The starting design was an 88-residue helical minibinder directed at a CopC domain-containing protein from Alphaproteobacteria.

Target sequence: MKFNLKSLALATVAIATMSTAALAHPKLVTATPAANATVSRTTTVKLTFSERVMPKLSNATLIMTGMPSMKNHPDMKMTGVTSAVAADGKSIVLTSAKALPAGSYRADWVIVGADTHRITGKHSFNVR

Starting design: SLTSFFYYLAIQLIMAPDDGISKEGILDKLAKRLAEKFGPEEAKKILELFKKAFEDIPDDEDDPNVWLEAFGKGFEEYLKKRKEEEEQ

Structure prediction before any mutation:
Amino acid sequence: MKFNLKSLALATVAIATMSTAALAHPKLVTATPAANATVSRTTTVKLTFSERVMPKLSNATLIMTGMPSMKNHPDMKMTGVTSAVAADGKSIVLTSAKALPAGSYRADWVIVGADTHRITGKHSFNVR
Amino acid sequence: SLTSFFYYLAIQLIMAPDDGISKEGILDKLAKRLAEKFGPEEAKKILELFKKAFEDIPDDEDDPNVWLEAFGKGFEEYLKKRKEEEEQ
Repeated sequence: MKFNLKSLALATVAIATMSTAALAHPKLVTATPAANATVSRTTTVKLTFSERVMPKLSNATLIMTGMPSMKNHPDMKMTGVTSAVAADGKSIVLTSAKALPAGSYRADWVIVGADTHRITGKHSFNVR
Repeated sequence: SLTSFFYYLAIQLIMAPDDGISKEGILDKLAKRLAEKFGPEEAKKILELFKKAFEDIPDDEDDPNVWLEAFGKGFEEYLKKRKEEEEQ
């Protein structure tokens, strides 16, 4: 039967591909602002992951970690910032009601991927 | 700690999502929060330090950077006054 070998080859490739990709942990792929970048007057932070994330179980918070005008600045959760999973199902968007003041920031994110495990991480950037 | 209180208060007053930023609004909320934490007599003393830190800011200034910088100046003056009182 001349097409049985083709069926076996397709199944083998699909299994190997799914096993490699399906078992990979979701990871942060891109972010805006970029890691440790300095940007001006922004209201949004977008974190894009390698796989879809569950909207109800995935979120992020924005922490101000420093300001030039305040010595000994504690980590402070920003008020007026909301997070939601974007329509693409792969991104968390943090939106600030007001432009972020100059300072250093960290987004602390939590995602739940298709494998149902929680994964956490941190993403840092600066505003001038 | 006092540092955490003042920095968190600054963010709450300036970055609130449903309020515009104005000098009158900031000073009114600040006075209430200082009275709750320190009592009315001490709150008046602290408020005067912040009024001085804000004096050159337009009443309708809406840039959070301007207000947060001024808050930092007011808090630094408060710490300086506390240190001077401890040394007497």

All structures and binding outcomes described here were computed, and none was measured.

Binder helix 1 laid Tyr7, Ile11 and Met15 across a target surface formed largely by Met64, Met70, Met76 and Met78. The end of that helix and the following loop held target Lys98 through backbone hydrogen bonds. Helix 4 met target Met67, Ser69, Pro101 and Ala102, and binder Asp63 formed a salt bridge with target Arg41.

All substitutions were in the binder. Each design was compared with the parent sequence, the best so far, which changed only where stated.

## Design 1

The substitutions p.Ile11Tyr and p.Gln12Tyr replaced an isoleucine resting on target Met64 and Met78 and a glutamine grazing Thr79. Here the pair lowered predicted binding. No reliable pose emerged, so neither tyrosine could be singled out.

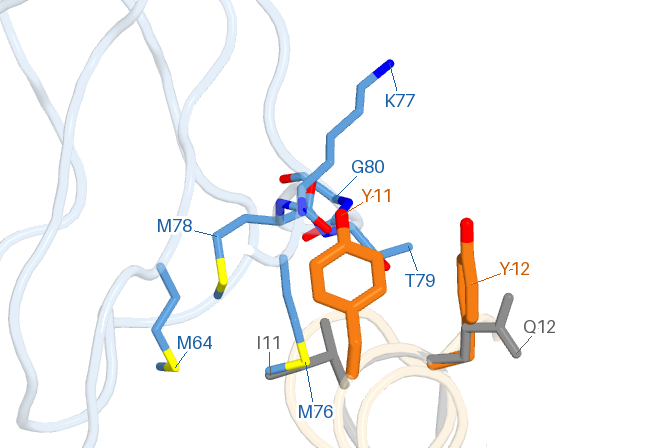
p.Ile11Tyr and p.Gln12Tyr overlaid on the parent pose near target Met64, Met78 and Thr79, with old side chains gray, new ones orange and target residues blue. Each close-up shows one of several predicted models, with close polar atoms joined by dashes; a bond that most other predictions lack is treated as absent in the text.

## Design 2

This design combined p.Met15Ala and p.Glu76Ser. Binder Met15 had contacted target Met78, Lys98 and Pro101, whereas Glu76 had no consistent partner. In predicted binding, the variant was far inferior to the parent sequence. It could not be placed confidently, but alanine may have left a gap between those three target residues.

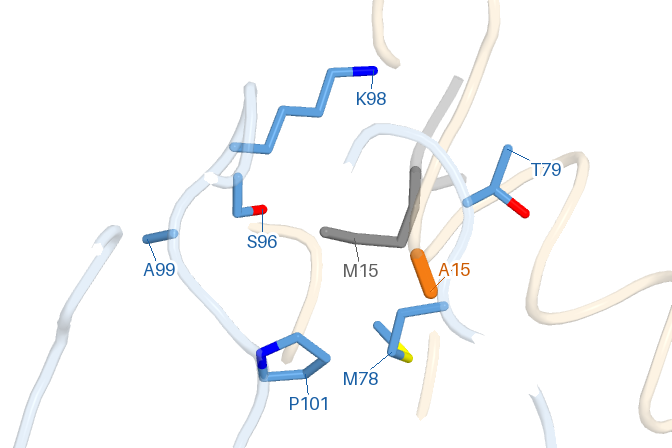
p.Met15Ala overlaid on the parent pose near target Met78, Lys98 and Pro101.

## Design 3

The substitutions p.Ile11Tyr and p.Leu68Met changed the side chains lying against target Met64 and Met78, and against Met67 and Pro101, respectively. The modelled interaction suffered. Binder Met68 kept leucine's partners, but Tyr11 left target Met64 for Met76 and Thr79 while retaining Met78, and binder Tyr7 lost Met76. The ring probably fitted the isoleucine site poorly, despite new hydrogen bonds to the target backbone.

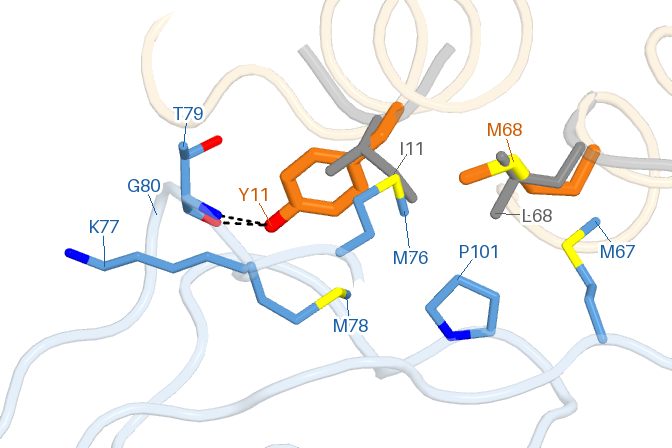
p.Ile11Tyr and p.Leu68Met with target Met67, Met76, Met78, Thr79 and Pro101.

## Design 4

The pair p.Asp19Leu and p.Glu69Ile replaced a loop residue whose backbone bonded to target Lys98 and a helix 4 residue touching target Ser69. Against the parent sequence, the predicted advantage went to the parent. The pose was uncertain, leaving the effect of either acidic-to-hydrophobic exchange unresolved.

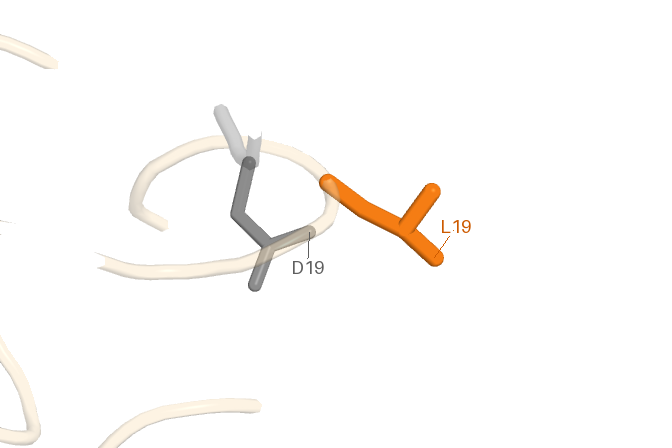
p.Asp19Leu, with no target residue near enough to be drawn.

## Design 5

The substitution p.Glu76Met altered a helix 4 position without lasting target contact. With it, the complex was expected to be less stable. The methionine also found no steady partner, and target Pro101 exchanged binder Leu68 for Pro64. These shifts did not clearly explain the loss.

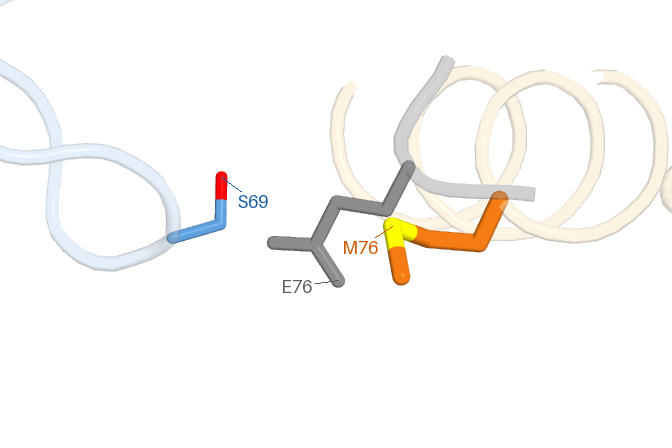
p.Glu76Met with target Ser69.

## Design 6

This design joined p.Tyr8Ile, at a residue brushing target Met76 and Lys77, with p.Glu76Pro, outside the contact surface. Here predicted binding held roughly steady. Binder Ile8 settled on target Met76 and Ile11 gained Met67 and Pro101, while binder Tyr7 lost Met76 and Leu68 lost Pro101. Gains and losses may have cancelled.

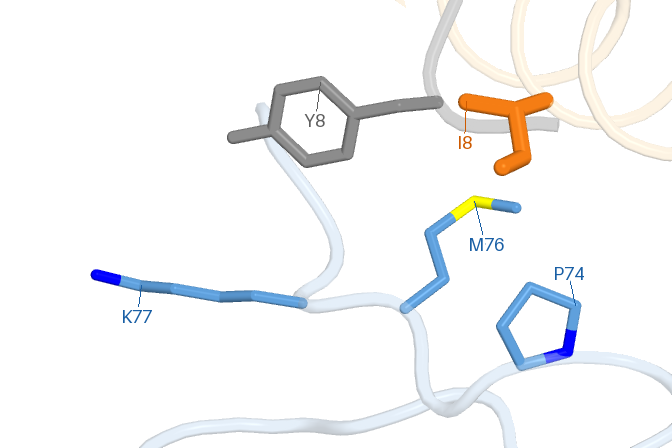
p.Tyr8Ile with target Pro74, Met76 and Lys77.

## Design 7

The substitution p.Gln12Phe replaced a residue that scarcely reached target Thr79. Predicted binding was about on par with the parent sequence. Phenylalanine made the same marginal contact, suggesting that this position offered a ring little surface to cover.

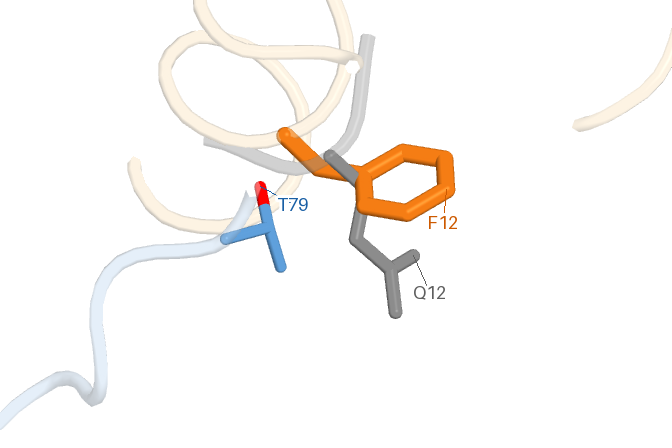
p.Gln12Phe with target Thr79.

## Design 8

The substitutions p.Met15Glu and p.Leu68Ala changed two residues that shared target Pro101 and between them touched Met67, Met78 and Lys98. The computed interaction suffered severely, and no dependable pose was found. Placing a charge against nonpolar surface and shortening the leucine could both have contributed.

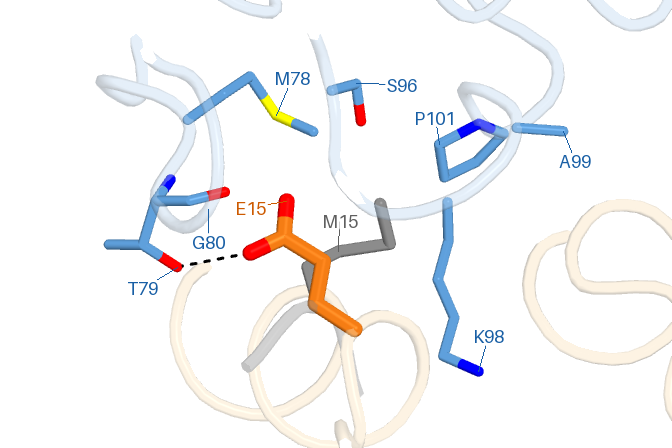
p.Met15Glu with target Met78, Lys98 and Pro101.

## Design 9

Early in helix 1, p.Ser4Tyr replaced a serine that only skimmed target Pro74. Against the parent sequence, the predicted advantage went to the variant, which was carried forward. Binder Tyr4 lay against both target Pro74 and Met76, probably covering nonpolar surface beyond the reach of serine.

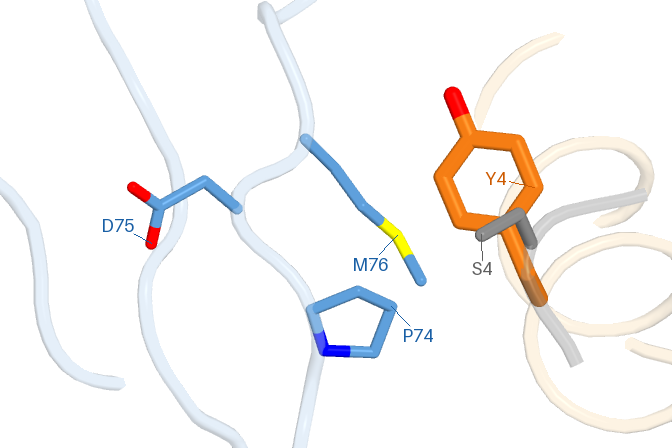
p.Ser4Tyr with target Pro74, Asp75 and Met76.

## Design 10

This design paired p.Ala35Ser, away from the interface in helix 2, with p.Asn65Glu. Binder Asn65 had touched target Pro101 and Ala102 and bonded to the Ala102 backbone. With both substitutions, the complex was expected to be less stable. Glu65 kept the packing but lost the hydrogen bond, plausibly because a carboxylate cannot donate one to a backbone carbonyl.

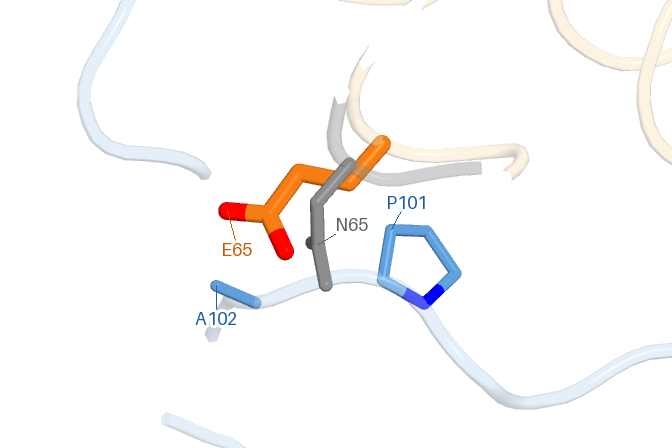
p.Asn65Glu with target Pro101 and Ala102.

## Design 11

In helix 4, p.Gly72Phe added a side chain where glycine had hardly met target Ser69. Here the substitution reduced predicted binding. The ring reached target Met67 and Met70, but binder Tyr4 lost target Met76 and binder Tyr7 lost Met67. The added bulk apparently competed with helix 1.

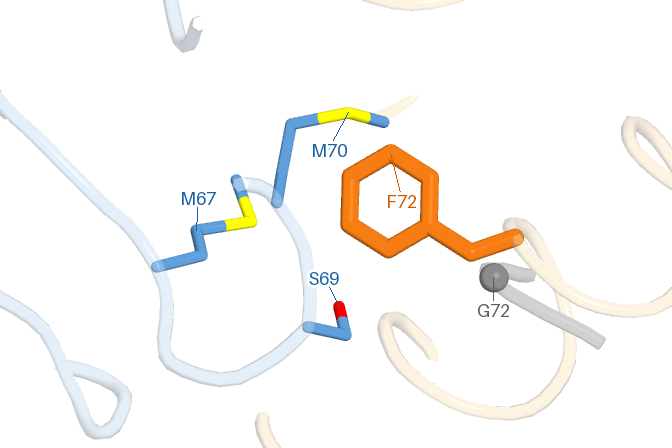
p.Gly72Phe with target Met67, Ser69 and Met70.

## Design 12

The substitution p.Tyr4Glu replaced the ring spanning target Pro74 and Met76. In modelled binding, the variant was inferior to the parent sequence. Glutamate retained only Pro74, supporting the inference that tyrosine helped by also covering the methionine.

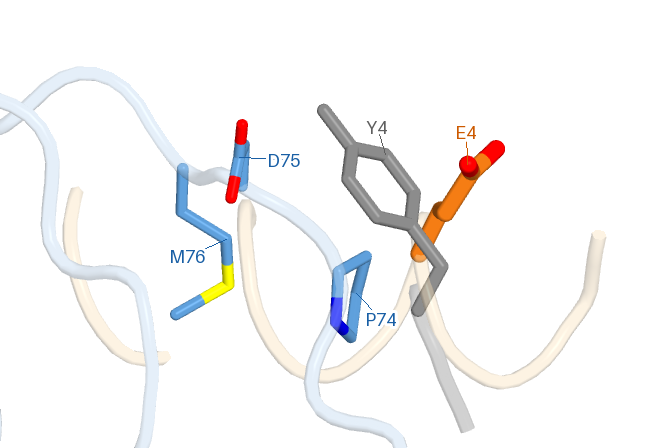
p.Tyr4Glu with target Pro74, Asp75 and Met76.

## Design 13

The substitutions p.Ala16Val and p.Asp19Ser altered two loop residues whose backbones bonded to target Lys98. The predicted interaction suffered. Both bonds disappeared, as did the salt bridge from binder Asp63 to target Arg41. Side chains influence backbone shape, so either substitution may have shifted the loop.

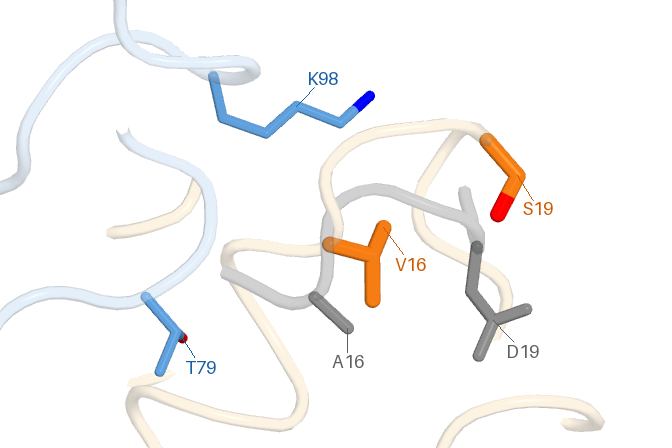
p.Ala16Val and p.Asp19Ser with target Thr79 and Lys98.

## Design 14

At the start of helix 4, p.Pro64Thr and p.Asn65Ser replaced a proline grazing target Ala99 and Pro101 and the asparagine bonded to Ala102. The predicted advantage lay with the variant over the parent sequence, and both substitutions were kept.

Binder Thr64 packed against target Lys98 and Pro101 and bonded to the Ala99 backbone, while Ser65 preserved the Ala102 bond. Binder Thr3 also gained target Pro74, and binder Leu68 gained target Met64. Small hydroxyl side chains probably suited the backbone of this target loop, although their contributions were not separated.

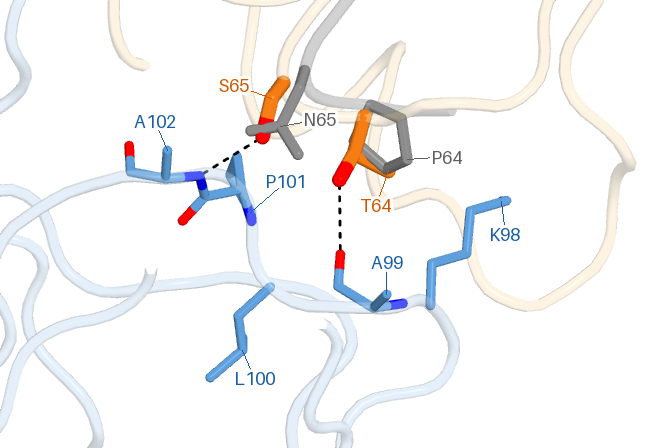
p.Pro64Thr and p.Asn65Ser with target Lys98, Ala99, Pro101 and Ala102.

## Design 15

This design combined p.Tyr8Ser and p.Asp19Glu. Binder Tyr8 by then rested on target Met76 and Thr79, and the Asp19 backbone bonded to target Lys98. With the pair, the complex was expected to be more stable, and this became the parent sequence. Ser8 barely reached Met76, and Glu19 kept the backbone bond, so the contacts did not explain the gain.

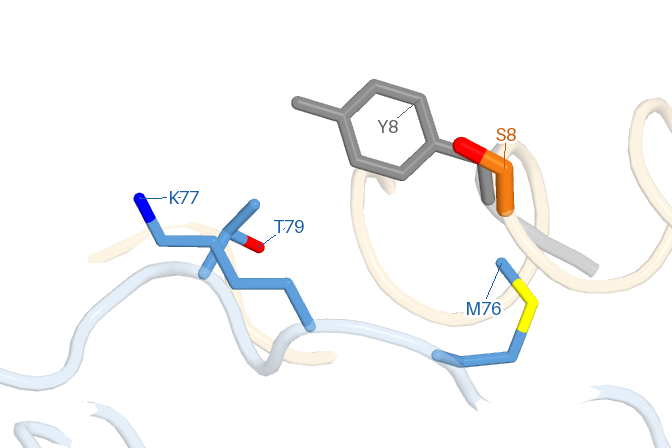
p.Tyr8Ser with target Met76, Lys77 and Thr79.

## Design 16

The substitution p.Ala35Glu changed a helix 2 residue with no regular target partner. Here predicted binding stayed about level. Glutamate likewise made no lasting contact, which probably explained why the charge was tolerated.

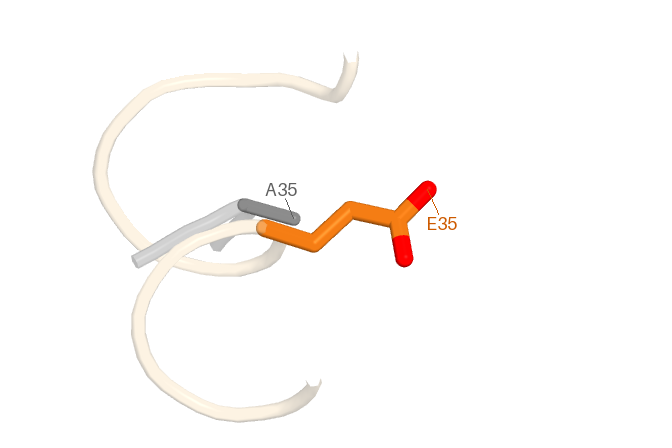
p.Ala35Glu, with no target residue near enough to be drawn.

## Design 17

The substitution p.Met15Gln put a polar residue of similar length where methionine had met target Met78, Lys98 and Pro101. In predicted binding, the variant fell below the parent sequence. Glutamine kept Met78 and bonded to target Ser96 and the Thr79 backbone, but lost Lys98 and Pro101. The hydrogen bonds apparently did not repay the lost packing and the cost of removing water from an amide.

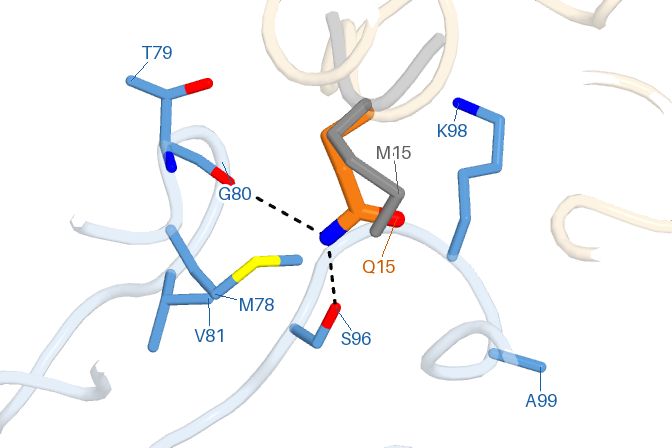
p.Met15Gln with target Met78, Thr79, Ser96 and Lys98.

## Design 18

In the binder loop, p.Ile21Leu exchanged a residue lying against target Lys98. The modelled interaction was essentially unaffected. Leucine made the same contact, suggesting that either isomer could cover the hydrocarbon stem of the lysine.

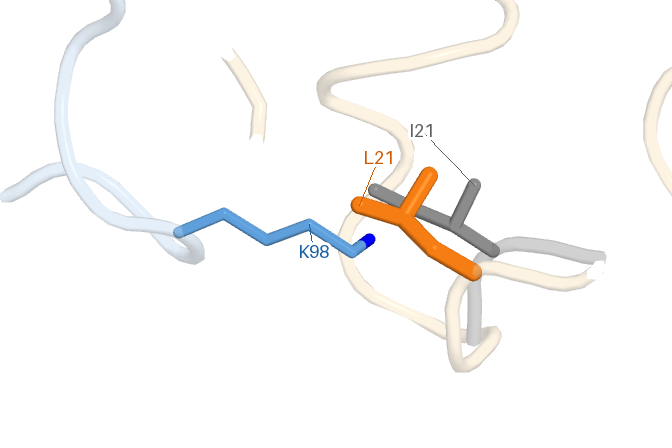
p.Ile21Leu with target Lys98.

## Design 19

The substitution p.Ile14Asn changed a helix 1 residue that bonded to target Lys98 through its backbone. The predicted advantage went to the parent sequence by a wide margin. The bond survived, but binder Thr64 lost its packing against target Lys98 and Pro101, and binder Leu68 lost target Met64. Isoleucine may have supported the binder core, holding helix 4 in position.

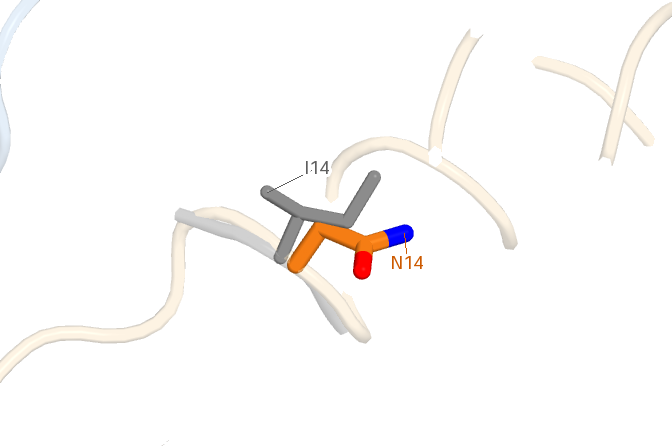
p.Ile14Asn, with no target residue near enough to be drawn.

## Final design

Design 15 was the best overall, with far better predicted binding than the start and a confidently modelled interface. It carried p.Ser4Tyr, p.Tyr8Ser, p.Asp19Glu, p.Pro64Thr and p.Asn65Ser.

Final sequence: SLTYFFYSLAIQLIMAPDEGISKEGILDKLAKRLAEKFGPEEAKKILELFKKAFEDIPDDEDDTSVWLEAFGKGFEEYLKKRKEEEEQ

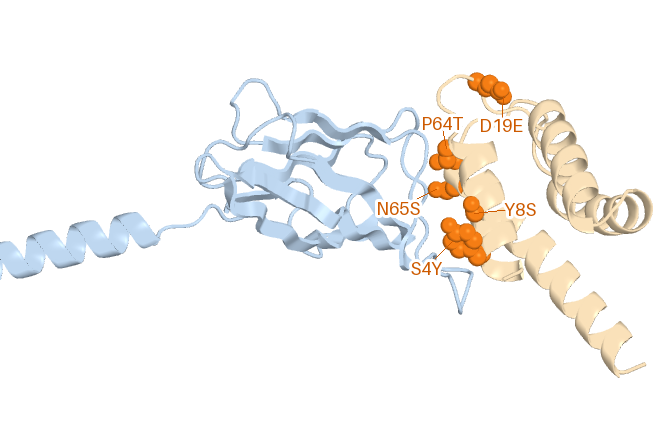
The final complex, with the target pale blue, the binder pale orange and side chains differing from the start shown as orange spheres.

## What the predictions favored

The predictions favored nonpolar cover for the target's methionines and prolines, supplied by binder Tyr4, Tyr7, Ile11, Met15 and Leu68. Single substitutions supported an aromatic ring at position 4, methionine at 15 and, probably for structural support, isoleucine at 14. Small hydroxyl residues at 64 and 65 were favored as a pair against the target backbone. Target Lys98 was held by the backbones of binder residues 14, 16 and 19, with isoleucine or leucine at 21. The best design also kept Ala16, an acidic residue at 19 and the Asp63 salt bridge to target Arg41.

The predictions argued against polar replacements at binder positions 14 and 15, glutamate at 4, phenylalanine at 72 and methionine at 76. Paired substitutions also cast doubt on tyrosine at 11, glutamate at 65 and changes that loosened the loop around target Lys98. Extra contacts were not favored when they came at the expense of existing nonpolar packing.